Minibinder design against an Actinomycetes transcriptional regulator

Target, a transcriptional regulator from Actinomycetes (possibly a single domain of it): MTETPTSSDTGSAHGGPPMKPLTAAKKLAIYLPAAPAEFRETPLSHDAFVALQKDPPEWLRTLWREGPHPRPEVARRLGVTIAALKRNDLDRPLTSEEISRLLAAPPEWLTAERRQFAEQKGAAAADDADTGDSTPDDGPGAAAAAGR

Starting minibinder: MSLFERVLERAFEDVAEHFVEKRGISPRAAVAFARVIERERGITRGDVLEMIRENPTEEEQAEAVTTRLYRELYRMPEEEREGYIRIFKERSRQ

Folding the sequences together gives this model.
Amino acid sequence: MTETPTSSDTGSAHGGPPMKPLTAAKKLAIYLPAAPAEFRETPLSHDAFVALQKDPPEWLRTLWREGPHPRPEVARRLGVTIAALKRNDLDRPLTSEEISRLLAAPPEWLTAERRQFAEQKGAAAADDADTGDSTPDDGPGAAAAAGR
Amino acid sequence: MSLFERVLERAFEDVAEHFVEKRGISPRAAVAFARVIERERGITRGDVLEMIRENPTEEEQAEAVTTRLYRELYRMPEEEREGYIRIFKERSRQ
Repeated sequence: MTETPTSSDTGSAHGGPPMKPLTAAKKLAIYLPAAPAEFRETPLSHDAFVALQKDPPEWLRTLWREGPHPRPEVARRLGVTIAALKRNDLDRPLTSEEISRLLAAPPEWLTAERRQFAEQKGAAAADDADTGDSTPDDGPGAAAAAGR
Repeated sequence: MSLFERVLERAFEDVAEHFVEKRGISPRAAVAFARVIERERGITRGDVLEMIRENPTEEEQAEAVTTRLYRELYRMPEEEREGYIRIFKERSRQ
């Protein structure tokens, strides 16, 4: 049964409904207010969205490199939750430079929040030592090597 | 082959095909690109699993990973990016 004619590799043939600017910005992980007015005000066809990321214009490359970054991306890069950003009055877009400065010289609240976040995600390798874990593993280093 | 592996492979094929302007990408090209992610640590396994959880279809999941790959490629310095593109071009012949 050859339901698909094997043309699935040309993505741009789909043509689905236009993507709202906020939706496109979320998918691109960019802070919408920092984008050019044309991007902010114009829904994108699927073809235009695909083309945009495949050969991004300088403004998009700049936003990806320098920010300002949206809150979910800020939280991800800092290794904390969005709630942690709110608790510490940093619930706003940040540039890559601001994020780098915070990581290079973390204030006490950031160190605490990163530690708490890492504990919540279950840095299980450290805690598994307490569980009587003579687990026979053909790949204990695999977990460490994956850097998950 | 797991859903994780299918989504990742599809996304790599889409990105690699863009740079080599060919239909279909050899398994060698896909493996080379996967090693780029591991080396750069630009996309963690957890990131991919989150994208899978956040998107309802396999197509959307692969699109999310594809978009992240383009962002990471264009975030790195141009010389580094060109090195990875050269690898994709070389591997696409195989």

All structures and outcomes described here are computed predictions, and none has been measured in an experiment.

1. Y70L replaces a tyrosine on binder helix 4 that rests against target Q53 and K54. Predicted affinity is far lower than for the starting design. L70 meets target W64 instead, the binder moves, and its Y74 loses a hydrogen bond to the target K54 backbone. The aromatic ring probably helps hold the helix in register.

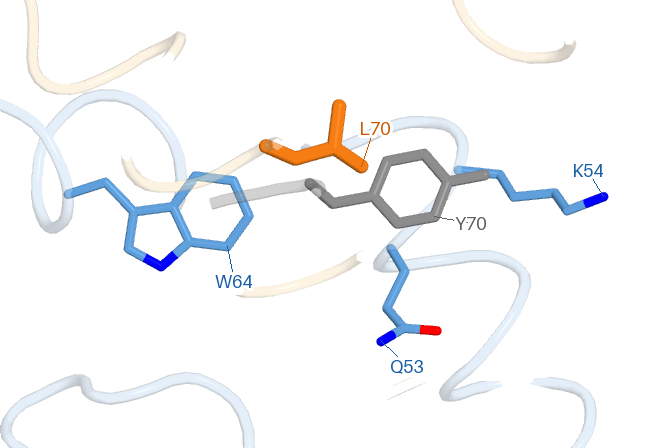
Y70L, with the old side chain in gray, the new one in orange, and target Q53, K54 and W64 in blue. The close-ups each come from a single predicted structure, whose polar contacts are dashed; the discussion ignores those that don't recur across predictions.

2. Y74R changes the helix 4 tyrosine that hydrogen-bonds to the target K54 backbone and lies against target P56, R61 and W64. The variant underperforms the starting design by a wide margin in silico. No reliable bound arrangement emerges. Losing the ring and placing a positive charge near target R61 may both contribute.

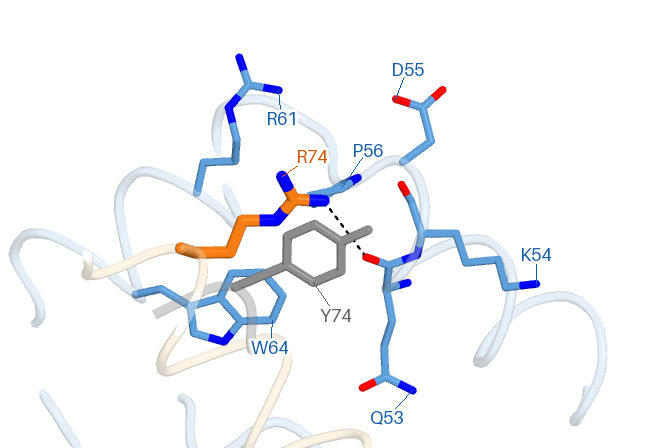
Y74R with target Q53, K54, D55, P56, R61 and W64.

3. Y70I puts a beta-branched side chain in place of the ring that touches target Q53 and K54. This is expected to reduce affinity sharply. Like leucine, isoleucine contacts target W64 in a displaced pose, and binder Y74 loses its hydrogen bond. Hydrophobicity alone seems a poor substitute for the tyrosine's reach and flat face.

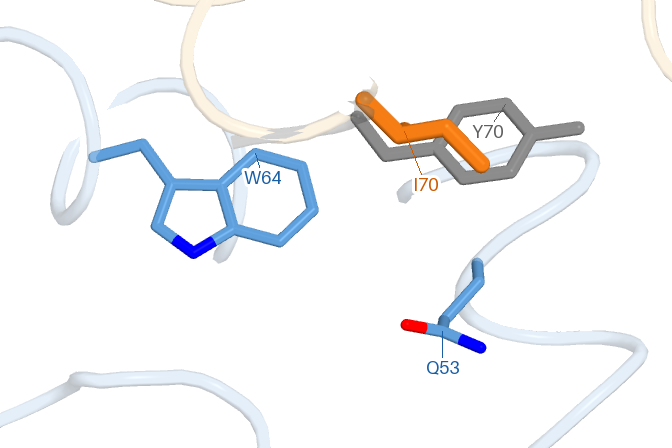
Y70I with target Q53 and W64, the old binder overlaid on the new pose.

4. T67L removes a helix 4 threonine that touches target L28 and Q53 and hydrogen-bonds to the latter. Predicted affinity is lower than at the start. Leucine also reaches target K27 and F49, but cannot make that bond, and the repositioned binder loses the salt bridge from its R71 to target E73. The added packing apparently does not repay these polar losses.

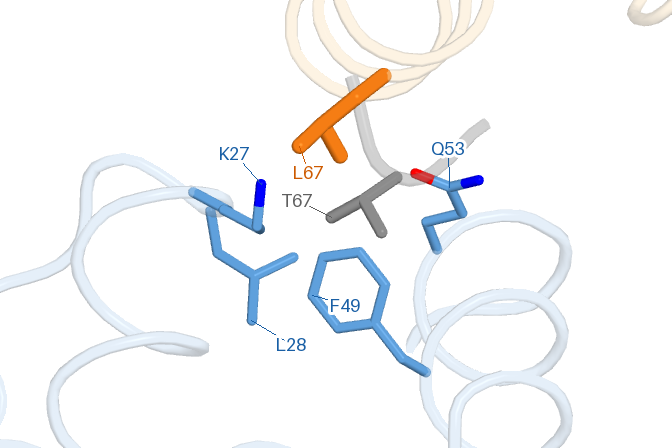
T67L among target K27, L28, F49 and Q53.

5. D14E/R41Q alters residues on binder helices 1 and 2, neither in regular contact with the target. The variant outperforms the starting design in silico and becomes the best design so far. E14 forms a salt bridge with target K54, Q41 stays clear, and binder E72 pairs with target R76. Glutamate's extra reach plausibly helps, although neither mutation is tested alone.

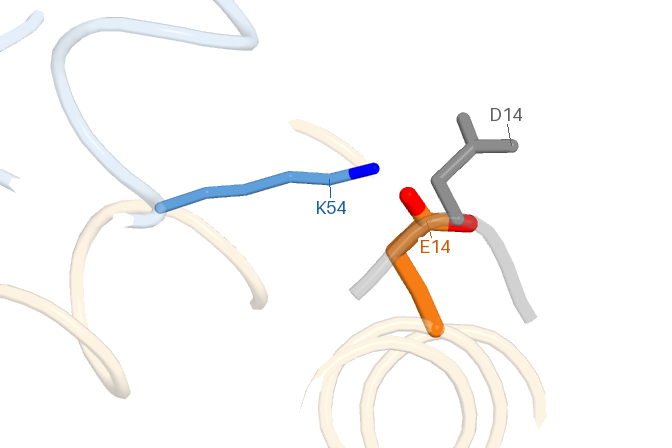
D14E beside target K54.

6. H18F swaps a helix 1 histidine that leans on target K54 and hydrogen-bonds to its backbone. Compared with the best design so far, predicted affinity is lower. Phenylalanine still touches K54 but has no side-chain donor, so the missing hydrogen bond is the likely cost.

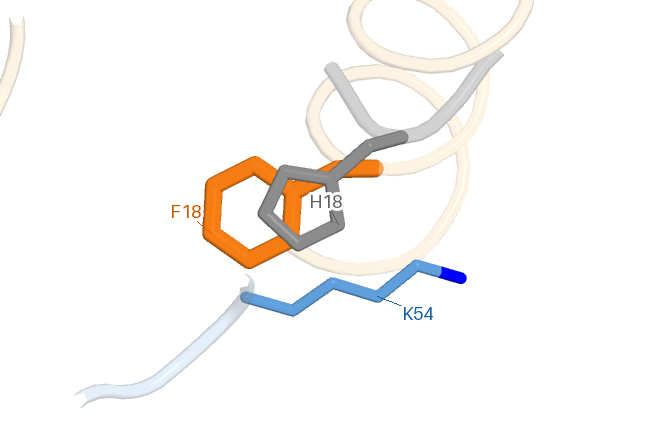
H18F beside target K54.

7. E17Q/R71I/E90A changes two noncontacting residues on helices 1 and 5, along with R71 on helix 4, which touches target A29 and W64, pairs with target E73 and sits near target R76. The combination is expected to enhance affinity and is carried forward. I71 nestles against target L28 and W64, while Q17 and A90 remain uninvolved. As the binder resettles, its R68 takes over the E73 salt bridge, and its D47 and G42 backbone engage R76. A compact hydrophobe may suit this patch and ease repulsion, but its share of the gain is not isolated.

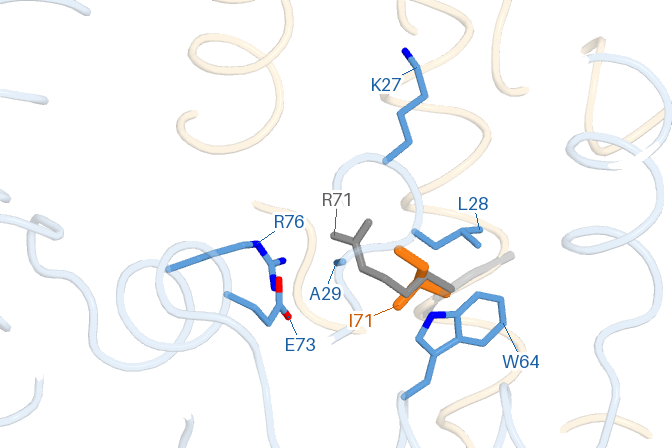
R71I with target K27, L28, A29, W64, E73 and R76.

8. A16G removes a methyl group from helix 1, away from the interface. It underperforms the best design so far in silico. Glycine makes no contact either, so the interface offers no explanation; a less stable helix is one possibility.

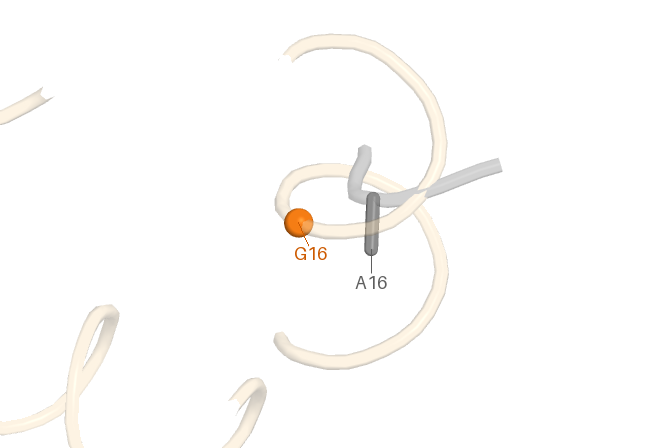
A16G, with no target residue near enough to show.

9. R53E reverses a charge on binder helix 3 that has no lasting partner on the target. Predicted affinity is essentially unchanged, and the mutation is not kept. Glutamate finds no partner either, suggesting that charge matters little here.

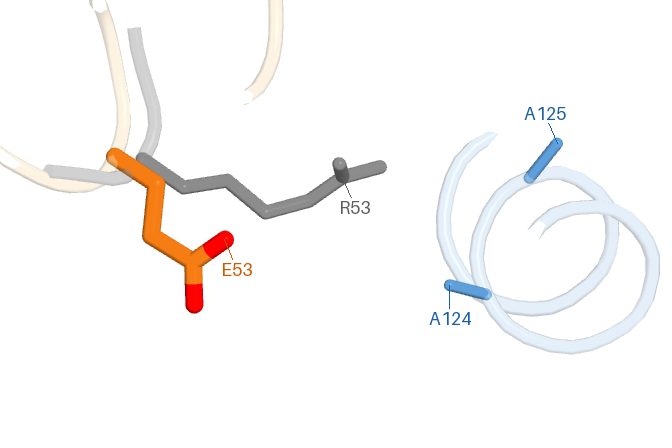
R53E with target A124 and A125.

10. V36I/R93A alters positions on helices 2 and 5, both outside the interface. The variant performs about as well in silico as the best design so far, which stays in place. The binder moves, but neither new side chain engages the target, which may explain the tolerance.

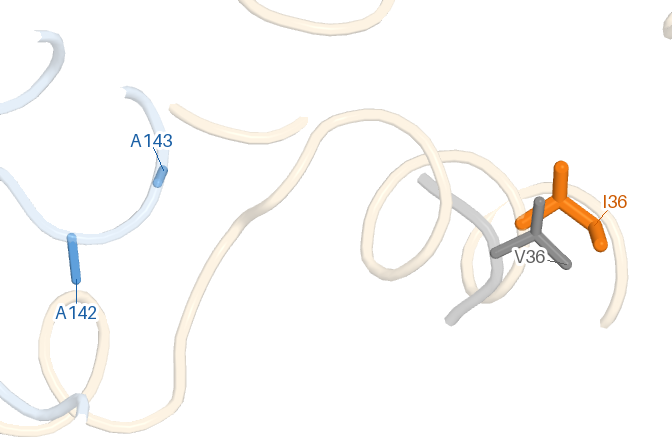
V36I with target A142 and A143.

11. V36E puts an acid at the same noncontacting helix 2 position. No appreciable change in affinity is expected, and valine is retained. E36 also forms no persistent contact, so this position appears to accept quite different chemistry.

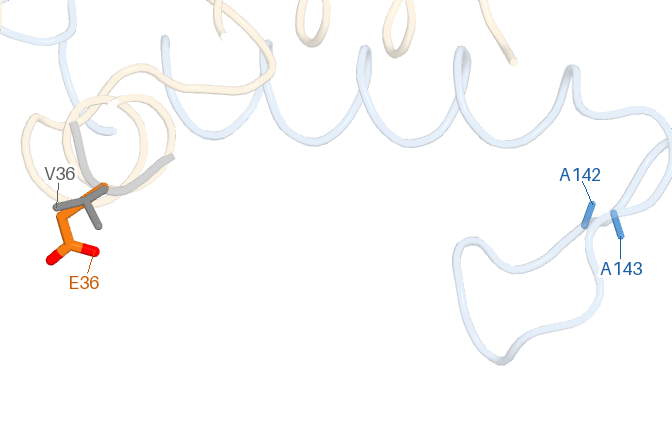
V36E with target A142 and A143.

12. T66Q/R75W changes two helix 4 residues: T66 grazes target Q53, and R75 lies against target W64 and R77, near the positive charges of R76 and R77. Predicted affinity is much lower. Q66 only brushes target Q53 and K54, while W75 exchanges target W64 for H69. The binder shifts and its Y74 loses the hydrogen bond to K54. The bulky indole may displace the helix, though Q66 could contribute.

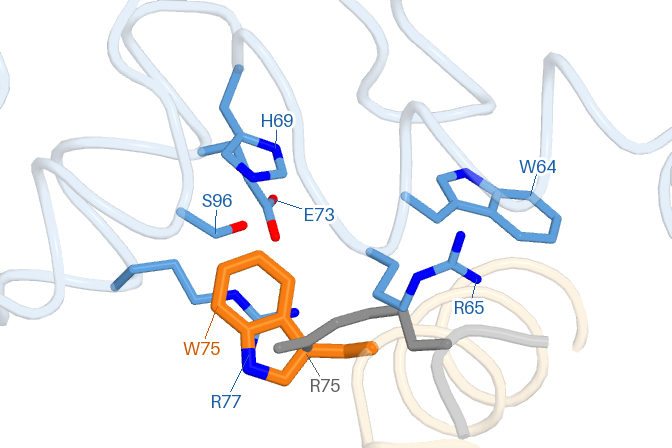
R75W with target W64, R65, H69, E73, R77 and S96.

13. E63W replaces a helix 4 glutamate that makes only light contact with target H46 in the best design so far. The variant underperforms heavily in silico. Tryptophan settles against target V50 instead. Because E63 hydrogen-bonds to H46 in the starting design, a smaller polar side chain may suit the site, but the contacts hardly explain so large a drop.

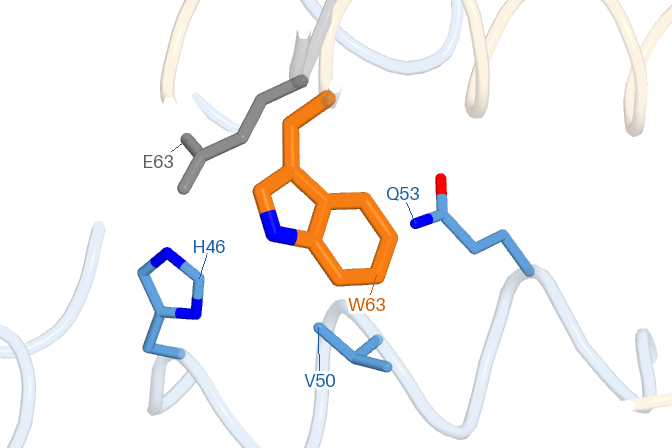
E63W with target H46, V50 and Q53.

14. A30G trims a helix 2 alanine that does not engage the target. Predicted affinity is higher, making this the best design so far. The binder adjusts its position, yet G30 remains outside the interface, and the contacts do not account for the gain.

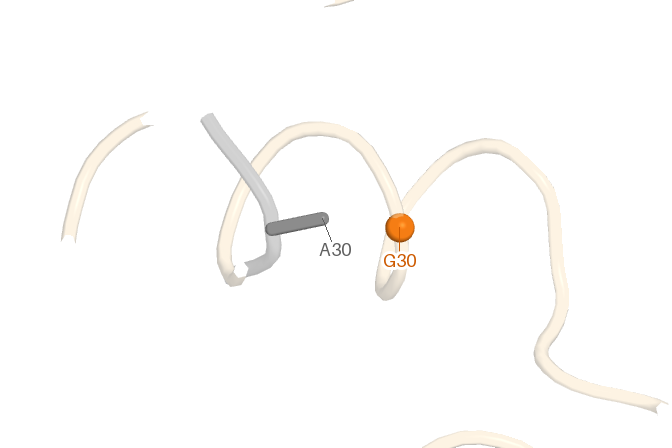
A30G, with no target residue within drawing range.

15. T67N/Y74M replaces two hydrogen-bonding residues on helix 4: T67, against target L28 and Q53, and Y74, against target P56, R61 and W64. The pair is expected to reduce affinity greatly. N67 keeps the bond to Q53 but loses the packing, and M74 retains only P56 and W64. In the altered pose, neither M74 nor binder H18 bonds to the target K54 backbone. Each original residue probably matters for combining packing with a polar contact, but their effects cannot be separated here.

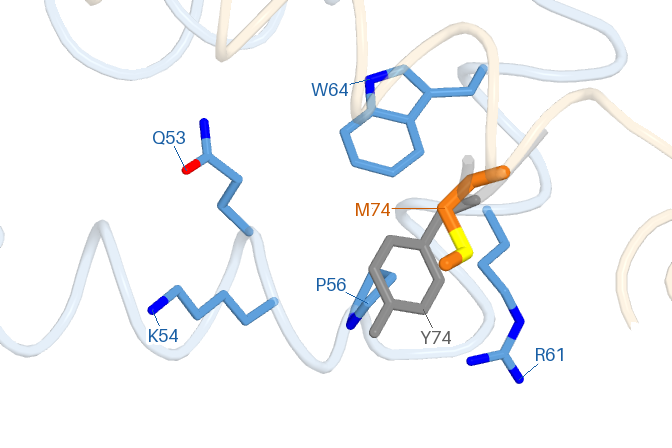
Y74M with target Q53, K54, P56, R61 and W64.

16. F4L/R75Y alters a noncontacting helix 1 phenylalanine and the helix 4 arginine that rests on target W64 and R77. In silico, it falls far short of the best design so far. L4 stays off the target, and Y75, like tryptophan, contacts target H69 and R77. The binder moves, loosening the packing of its H18, D47 and T67. This again suggests that a ring fits poorly at 75, although F4L could also disturb the fold.

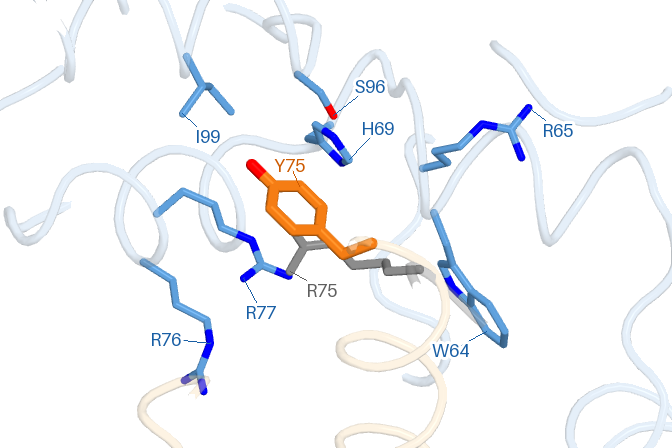
R75Y with target residues including W64, H69, R76 and R77.

17. G42Q/R45Y/R75D changes a loop glycine that skims target R76, a helix 3 arginine near target R148, and the helix 4 arginine against target W64 and R77. Predicted affinity is far lower. Q42 remains marginal, Y45 touches target A125, and D75 only grazes target W64, R65 and R77. Despite its complementary charge, aspartate may be too short to replace arginine's packing, but the other mutations could share the blame.

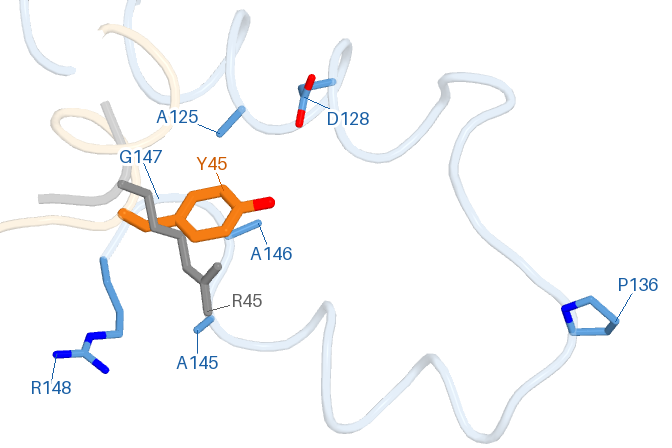
R45Y with target residues including A125, D128, P136 and R148.

The best design overall is variant 14, which carries D14E/E17Q/A30G/R41Q/R71I/E90A. Its predicted affinity is far higher than that of the starting design, and its interface is modelled with confidence.

Final minibinder: MSLFERVLERAFEEVAQHFVEKRGISPRAGVAFARVIEREQGITRGDVLEMIRENPTEEEQAEAVTTRLYIELYRMPEEEREGYIRIFKARSRQ

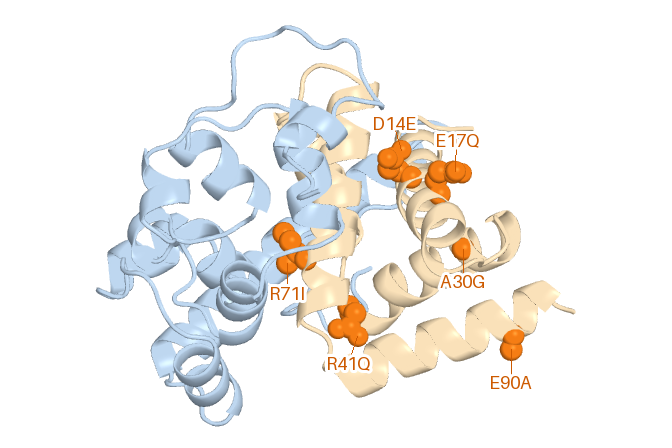
The final complex, with the target in pale blue, the binder in pale orange, and side chains that differ from the start as orange spheres.

The predictions favor an interface carried by binder helix 4. Tyrosine suits position 70, against target Q53 and K54, and position 74, where it bonds to the target K54 backbone and meets P56, R61 and W64. Binder H18, E63 and T67 supply polar groups for the target K54 backbone, H46 and Q53, respectively. A compact hydrophobe at binder position 71 fits target L28 and W64, alongside salt bridges from binder D47 and E72 to target R76 and from binder R68 to target E73. Binder E14 can reach target K54, but that salt bridge does not persist in the final model.

The predictions disfavor leucine or isoleucine at binder position 70, loss of the tyrosine at 74, and large hydrophobes at 18, 63 or 67. They also favor keeping binder R75 against target W64 despite the nearby positive charges: every variant replacing it fares much worse, although each carries other mutations too. Glycine away from the interface follows no simple rule, helping at binder position 30 and hurting at 16.